The target is a DUF5133 domain-containing protein from Streptomyces, possibly a single domain of it: MLLPDANTVDRLLRHYRTQERSVLARPCDLSVRRRFEDTAYTLCVLMGERTAHEAVRAAERYVAQGPPAPTEALGGLAGS

The starting binder is a nanobody, numbered sequentially rather than by an antibody scheme: EVQLVESGGGLVQPGGSLTLSCAASGFTISTDFMAWYRQAPGKKRELVAAINSGGLIIYMDSVKGRFTISRDNAKNSVYLQMNSLRAEDTAVYYCARASRKLLALLSWGQGTLVTVSS

Computed backbone of the complex, before any changes:
């Protein structure tokens, strides 16, 4: 598994959201847009997704639930 | 045509330092996502550090403050300075690359072994 730990993904996702807000505040600033696009691509590479949209969703799921793991039939997951 | 060649691994005592190098050919590293991953025996390969085309740097928590990734565009190389090494840092270290184009797939070098032992 190549996914970073959840804290690292969370920090990257927060950085992405900050840059997203910067793009909205300065829509004509090419350097702001380029930084945002670079961060979006970094999320794609690390989450193994082809689009920023899917990478962001995967990152949000990962941070909320921890690393994805095979579903186990054992009762260790009951009552979460 | 794309090649990544890692070097600089070796045996080092706990608390010691090593500098890993990744020499790239067949592409220009300044426009790509570059990273160091490691794989300890019996463990999964894990991200250690990354640097993107815009200079954003990412570290896994366990190495933050001890390891430094850097890029030298003139030498088309990426480095990992490893300080305060611990036994748990023992692993094969791999250089990895992803093109800015549409591919999110990583290309890998052959790895360099770092052993931290008394």
């Amino acid at each position: 598994m190549l996914l970073p730990d959840a804290n690292t993904v969370d920090r990257l996702l927060r950085h992405y959201r900050t840059q997203e807000r910067s793009v909205l505040a300065r829509p004509c600033d090419l350097s702001v847009r380029r930084r945002f696009e670079d961060t979006a691509y970094t999320l794609c590479v690390l989450m193994g997704e082809r689009t920023a949209h899917e990478a962001v969703r995967a990152a949000e799921r990962y941070v909320a639930q921890g690393p994805p793991a095979p579903t186990e039939a054992l009762g260790g997951l009951a009552g979460s | 045509e794309v090649q990544l060649v890692e070097s600089g691994g070796g045996l080092v005592q706990p608390g010691g330092s090593l500098t890993l190098s990744c020499a790239a050919s067949g592409f220009t590293i300044s426009t790509d996502f570059m990273a160091w991953y490691r794989q300890a025996p019996g463990k999964k390969r894990e991200l250690v550090a990354a640097i993107n085309s815009g200079g954003l740097i990412i570290y896994m928590d366990s190495v933050k403050g001890r390891f430094t990734i850097s890029r030298d565009n003139a030498k088309n190389s990426v480095y990992l300075q490893m300080n305060s090494l611990r036994a748990e840092d023992t692993a094969v270290y791999y250089c990895a690359r992803a093109s800015r184009k549409l591919l999110a797939l990583l290309s890998w070098g052959q790895g360099t072994l770092v052993t931290v032992s008394s």

The site is mostly helical. The binder's CDR2 and CDR3 meet at the target's acidic D38, while CDR1 and CDR3 cover a largely nonpolar patch formed by target Y41, T42, V45 and L46. CDR2 also reaches target L12 and H15, and the framework rests against the target's N-terminal segment. All structures and binding outcomes here come from prediction, not measurement. Each step mutates the current lead, the best design so far.

## Step 1: A104T

A104 in CDR3 only grazes target Y41, C44, V45 and E49. For the A104T variant, predicted affinity declines sharply. No reliable pose emerges, so contacts cannot explain the loss, and the starting design remains the current lead.

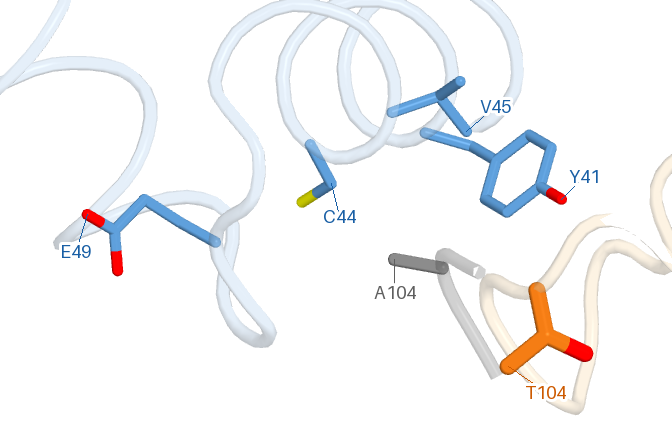
A104T beside target Y41, C44, V45 and E49, with the old side chain gray, the new one orange and target residues blue. The close-ups each come from a single predicted structure, whose polar contacts are dashed; a bond that most other predictions lack is treated as absent in the text.

## Step 2: I58H

I58 in CDR2 rests against target L12. The I58H variant shows greatly reduced predicted binding and is dropped. The complex cannot be modelled with confidence; polar histidine is probably a poor partner for leucine.

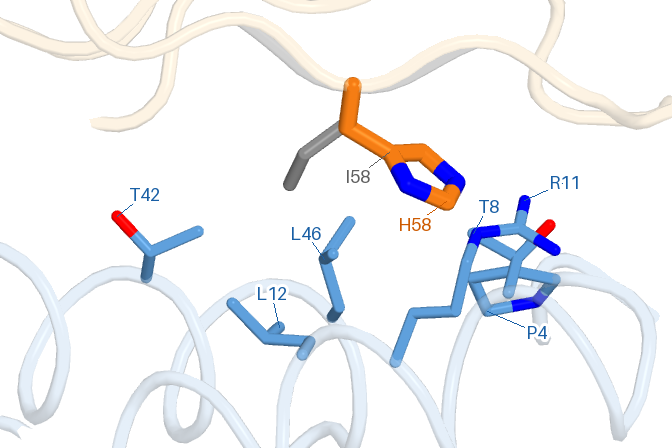
I58H, laid onto the earlier pose, near target T8, L12 and L46.

## Step 3: R100M

R100 in CDR3 forms a salt bridge with target D38. With R100M, predicted binding suffers badly, so arginine stays. No convincing pose remains, plausibly because methionine offers a long side chain but no charge to pair with the aspartate.

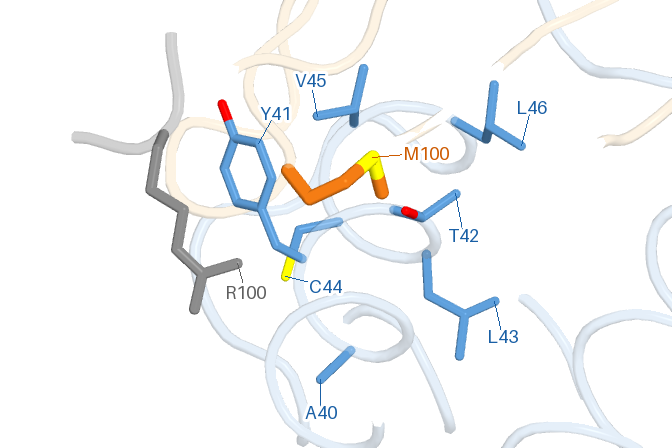
R100M, laid onto the earlier pose, near target Y41, T42 and V45.

## Step 4: G54S

G54 in CDR2 hydrogen-bonds to target D38 through its backbone. Relative to the current lead, G54S makes the nanobody a better predicted binder, and it is carried forward. Serine nestles against target R35 and D38 and hydrogen-bonds to the latter. A small hydroxyl side chain likely suits this charged spot, adding contact that glycine cannot.

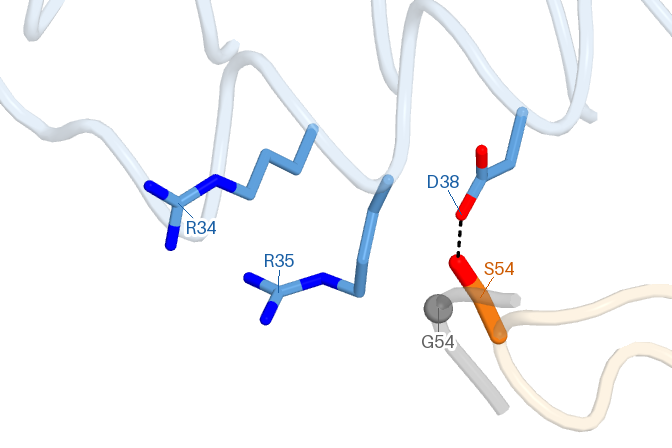
G54S with target R34, R35 and D38.

## Step 5: R100Y

Besides pairing with target D38, R100 now lies against target Y41 and makes a backbone hydrogen bond to it. R100Y yields a far looser predicted binder and is discarded. Its pose is uncertain, and an aromatic ring seems no better than methionine at replacing the positive charge.

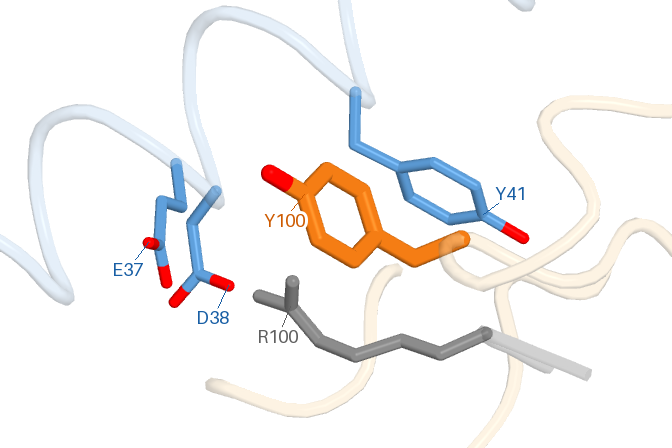
R100Y with target E37, D38 and Y41.

## Step 6: S53G, S99R and L106V

S53 in CDR2 hydrogen-bonds to target D38. In CDR3, the S99 backbone bonds to target Y41, and L106 touches target V45. Against the current lead, predicted binding deteriorates severely, and none of the three is kept. R99 retains the backbone bond, but G53 hardly reaches target D38 and V106 loses steady contact. Shortening these side chains may be the cost, though the effects cannot be separated.

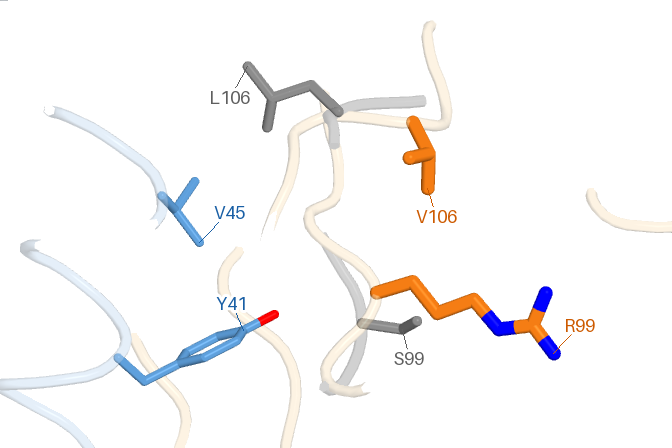
S99R and L106V with target Y41 and V45.

## Step 7: L56I, I58V and A104S

L56 in CDR2 contacts target H15 and T39, I58 meets target L12, and A104 skims target C44, V45 and E49. For this variant, computed affinity falls steeply, leaving the current lead in place. There is no dependable pose to show why such conservative mutations cost so much together.

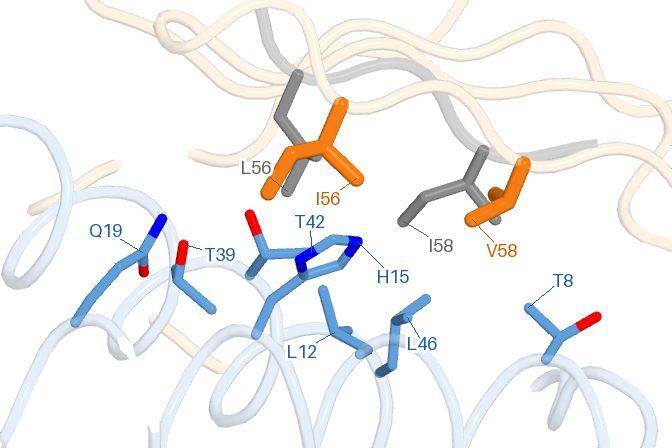
L56I and I58V near target L12, H15 and T39.

## Step 8: S54M

S54 touches target R35 and D38, hydrogen-bonding to the aspartate. The S54M variant shows reduced predicted binding, so serine stays. Methionine touches both residues but bonds to target D38 only through its backbone, which suggests that the hydroxyl matters beyond filling space.

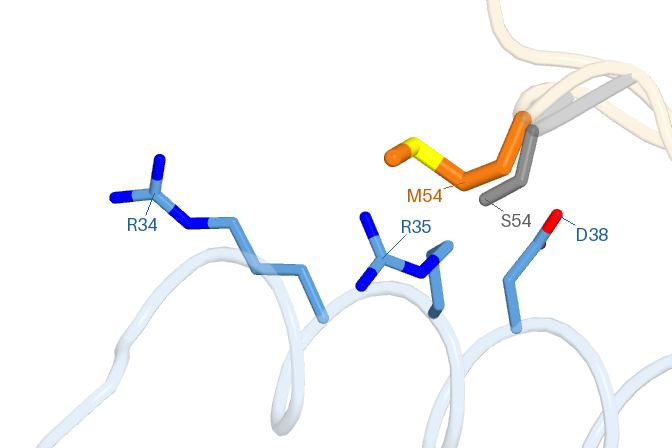
S54M with target R34, R35 and D38.

## Step 9: A104T

In the current lead, which carries G54S, A104 still only brushes target C44, V45 and E49. With A104T, predicted binding improves, and the mutation is adopted. Threonine settles against target C44 and V45, and the binder's L103 gains a backbone hydrogen bond to target Y41. Closer packing probably helps. The same mutation failed in step 1 without G54S, so its value appears to depend on the background.

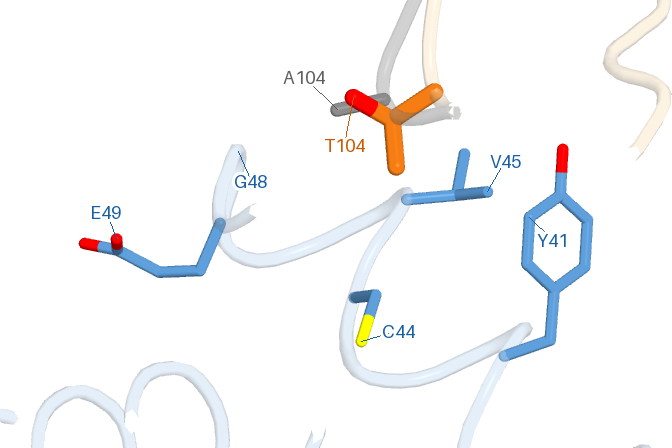
A104T near target Y41, C44, V45 and E49.

## Step 10: R100Y, L103M and T104F

In CDR3, R100 engages target E37, D38 and Y41, the L103 backbone bonds to target Y41, and T104 sits on target C44 and V45. Relative to the current lead, these mutations make a much poorer predicted binder and are rejected. No trustworthy pose results. R100Y was damaging alone and may be enough to explain this.

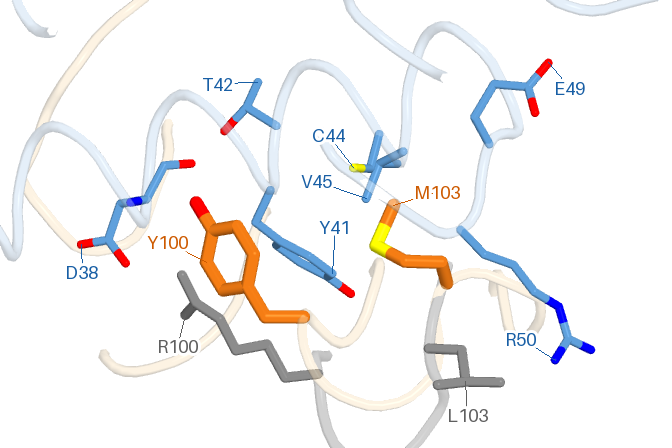
R100Y and L103M, laid onto the earlier pose, near target D38, Y41 and V45.

## Step 11: L56Y

L56 lies against target H15 and T39. L56Y yields a binder predicted to be about equivalent to the current lead, which stands. Tyrosine keeps target H15 and trades target T39 for L12, while the binder's N52 and D61 each lose a hydrogen bond. Gains and losses may cancel.

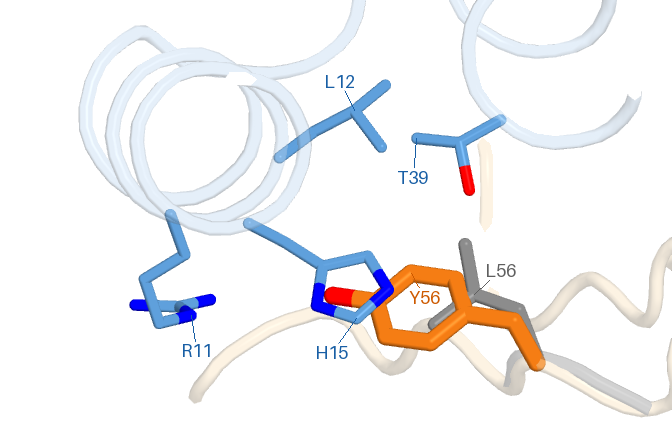
L56Y with target R11, L12, H15 and T39.

## Step 12: L102D

L102 in CDR3 has no steady contact with the target. After L102D, predicted binding deteriorates greatly, and leucine is retained. Aspartate makes no steady contact either, but the binder's L47, Y59 and R100 lose interactions with target L46, R11 and E37, respectively, while new ones form at target Y41. The effect is presumably indirect.

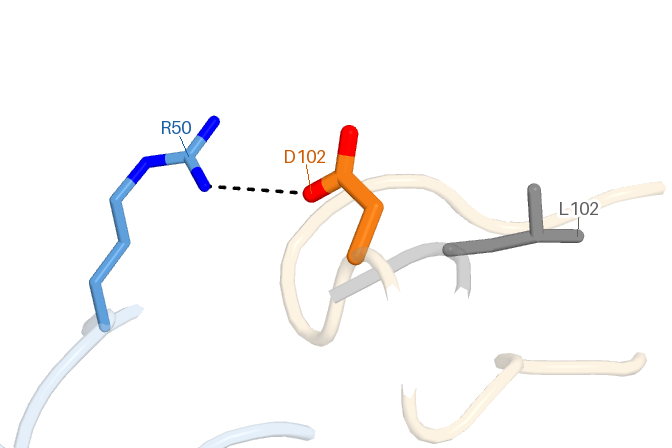
L102D with target R50.

## Step 13: Y59E, L103T and T104Y

The backbones of Y59 in CDR2 and L103 bond to target R11 and Y41, respectively, and T104 contacts target C44 and V45. For this variant, predicted affinity drops heavily, and it is set aside. E59 adds a backbone bond to target T8 and Y104 extends to target E49 and R50, but T103 loses the bond to target Y41. Broader contact may not compensate for a less well seated CDR3.

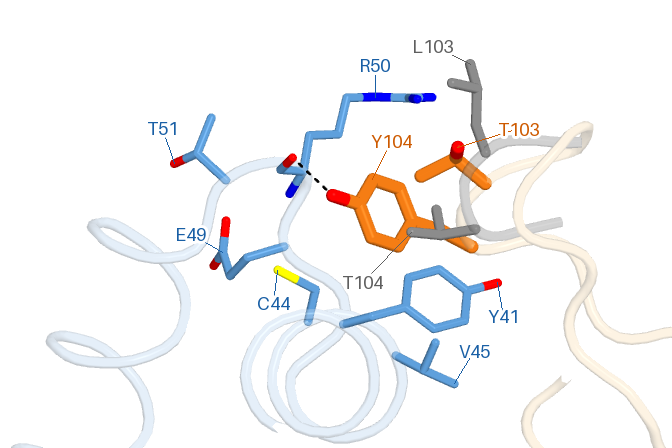
T104Y and L103T near target Y41, C44, V45, E49 and R50.

## Step 14: I58L, L103N and L106Y

I58 meets target L12, L103 bonds to target Y41, and L106 leans on target V45. The variant shows much weaker predicted binding and is not kept. L58 and Y106 hold their partners, but N103 loses steady contact and the binder's T104 lifts off target C44 and V45. That disruption is a likely cause, though no single mutation can be blamed.

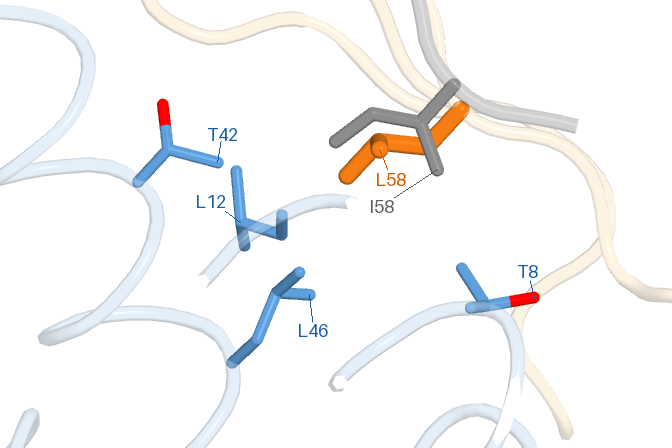
I58L with target T8, L12, T42 and L46.

## Step 15: F33L, T104P and L105R

F33 in CDR1 covers target T42, V45 and L46, T104 touches target C44 and V45, and neighboring L105 has no steady partner. With these mutations, predicted binding suffers, and the current lead stands. L33 gains target Y41 but loses L46, P104 shifts to target G48 and E49, and R105 stays unengaged. Thinner coverage of the nonpolar patch may be responsible.

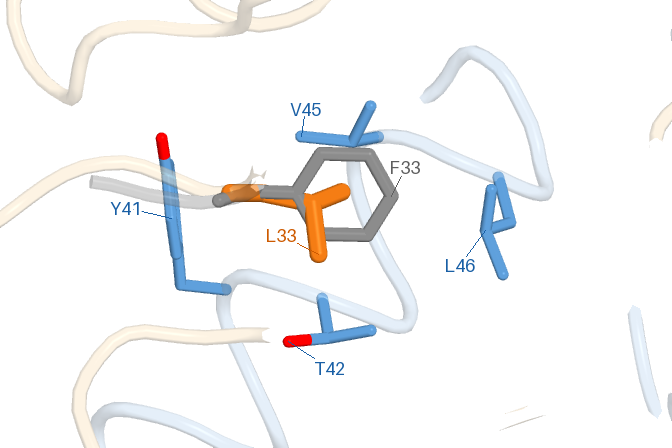
F33L with target Y41, T42, V45 and L46.

## Step 16: S53D, S54I and I58F

Both serines hydrogen-bond to target D38, S54 also touches target R35, and I58 contacts target L12. Relative to the current lead, the trio makes a far poorer predicted binder and is dropped. No credible pose emerges. Removing both hydroxyls and placing a negative charge beside target D38 is plausibly costly, as may be the bulk of F58.

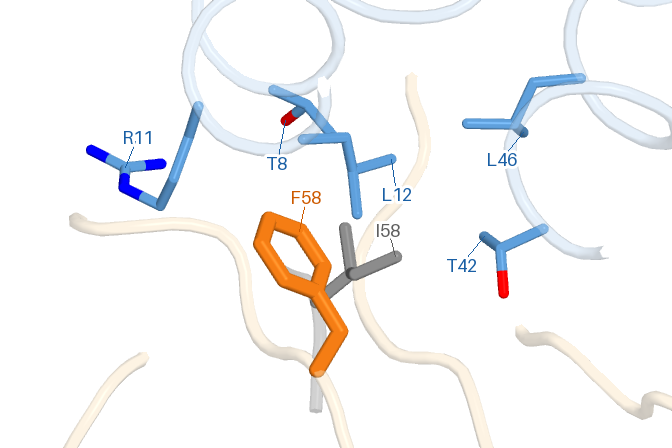
I58F near target T8, R11, L12 and L46.

## Step 17: A98Y, R100P and L106W

In CDR3, A98 fits against target Y41 and V45, R100 holds target E37, D38 and Y41, and L106 touches target V45. Together, the mutations yield a much looser predicted binder and are discarded. The pose is unresolved. Proline cannot form the salt bridge, and the large rings may crowd the helix.

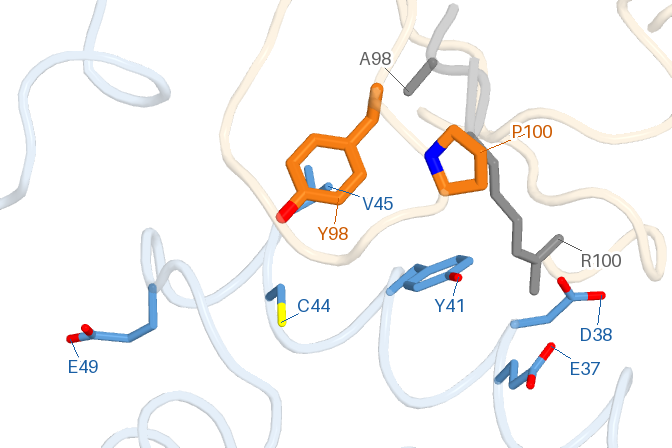
R100P and A98Y near target E37, D38, Y41 and V45.

## Step 18: S53A, L56Y and L103G

S53 bonds to target D38, L56 contacts target H15 and T39, and the L103 backbone bonds to target Y41. Against the current lead, predicted binding improves, and all three are carried forward.

A53 only grazes target D38, but the binder's S54 adds a backbone bond to it. Y56 lies on target L12 and H15, G103 preserves the bond to target Y41, and R100 gains packing against target E37. Since L56Y alone was about neutral, the smaller residues may help the loops settle, though their contributions are not isolated.

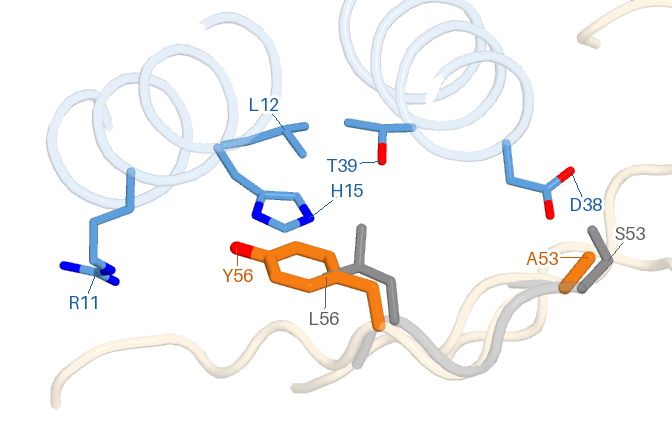
L56Y and S53A near target L12, H15, D38 and T39.

## Step 19: L102D

L102 still has no steady partner on the target. For the L102D variant, predicted affinity holds roughly steady, and the current lead is unchanged. Aspartate also stays unengaged. The contacts do not explain the contrast with step 12, though the neighboring G103 might let the loop accommodate it.

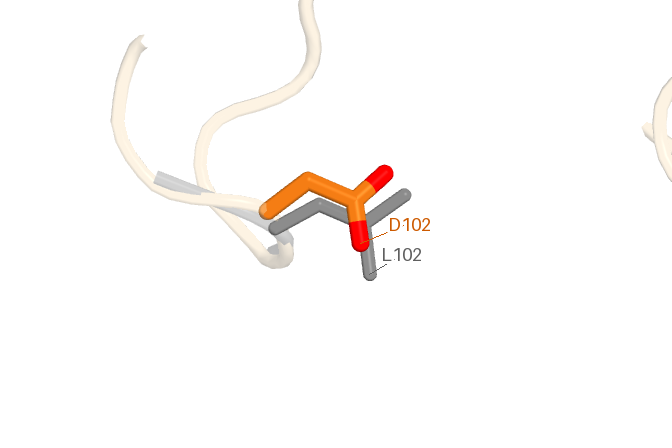
L102D, with no target residue close enough to be drawn.

## The final design

The best design carries S53A, G54S, L56Y, L103G and A104T. Its interface is modelled with confidence, and it is predicted to bind far better than the starting nanobody.

Its sequence is: EVQLVESGGGLVQPGGSLTLSCAASGFTISTDFMAWYRQAPGKKRELVAAINASGYIIYMDSVKGRFTISRDNAKNSVYLQMNSLRAEDTAVYYCARASRKLGTLLSWGQGTLVTVSS

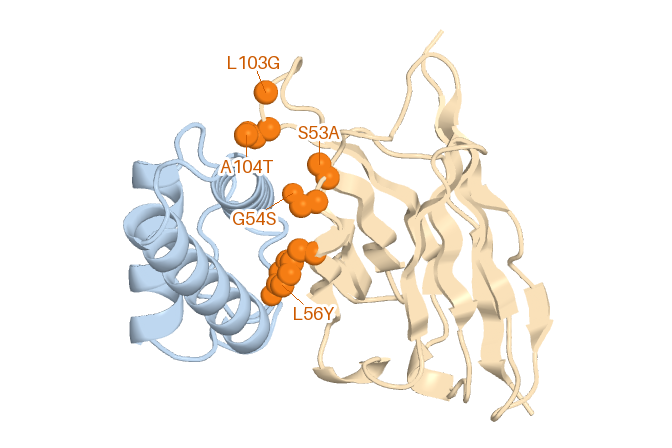
The final complex, with the target pale blue, the binder pale orange and side chains that differ from the start as orange spheres.

## What this target wants from a binder

Around target D38, the predictions favor a positively charged arginine at binder position 100 and a small hydrogen-bonding serine at 54. Binder position 53 can give up its hydroxyl, at least alongside Y56 and G103.

Over the target patch from Y41 to L46, they favor close nonpolar packing from the binder's F33, A98 and L106, with a modest threonine at 104 once S54 is present. CDR3 hydrogen-bonds to target Y41 through its backbone, so glycine can serve at 103. Near target L12 and H15, they favor isoleucine at binder position 58 and accept leucine or tyrosine at 56. The framework completes the modelled interface, with Y37, R45 and W108 around target L2, and D61 paired with target R11.

The predictions argue against replacing the binder's R100 or S54, or putting histidine at 58. Large aromatics at 98, 104 or 106 and an acid at 53 also fare poorly, though only combinations were tried. As A104T and L102D show, a mutation's predicted effect can change with the rest of the binder, so it is worth retesting when the current lead changes.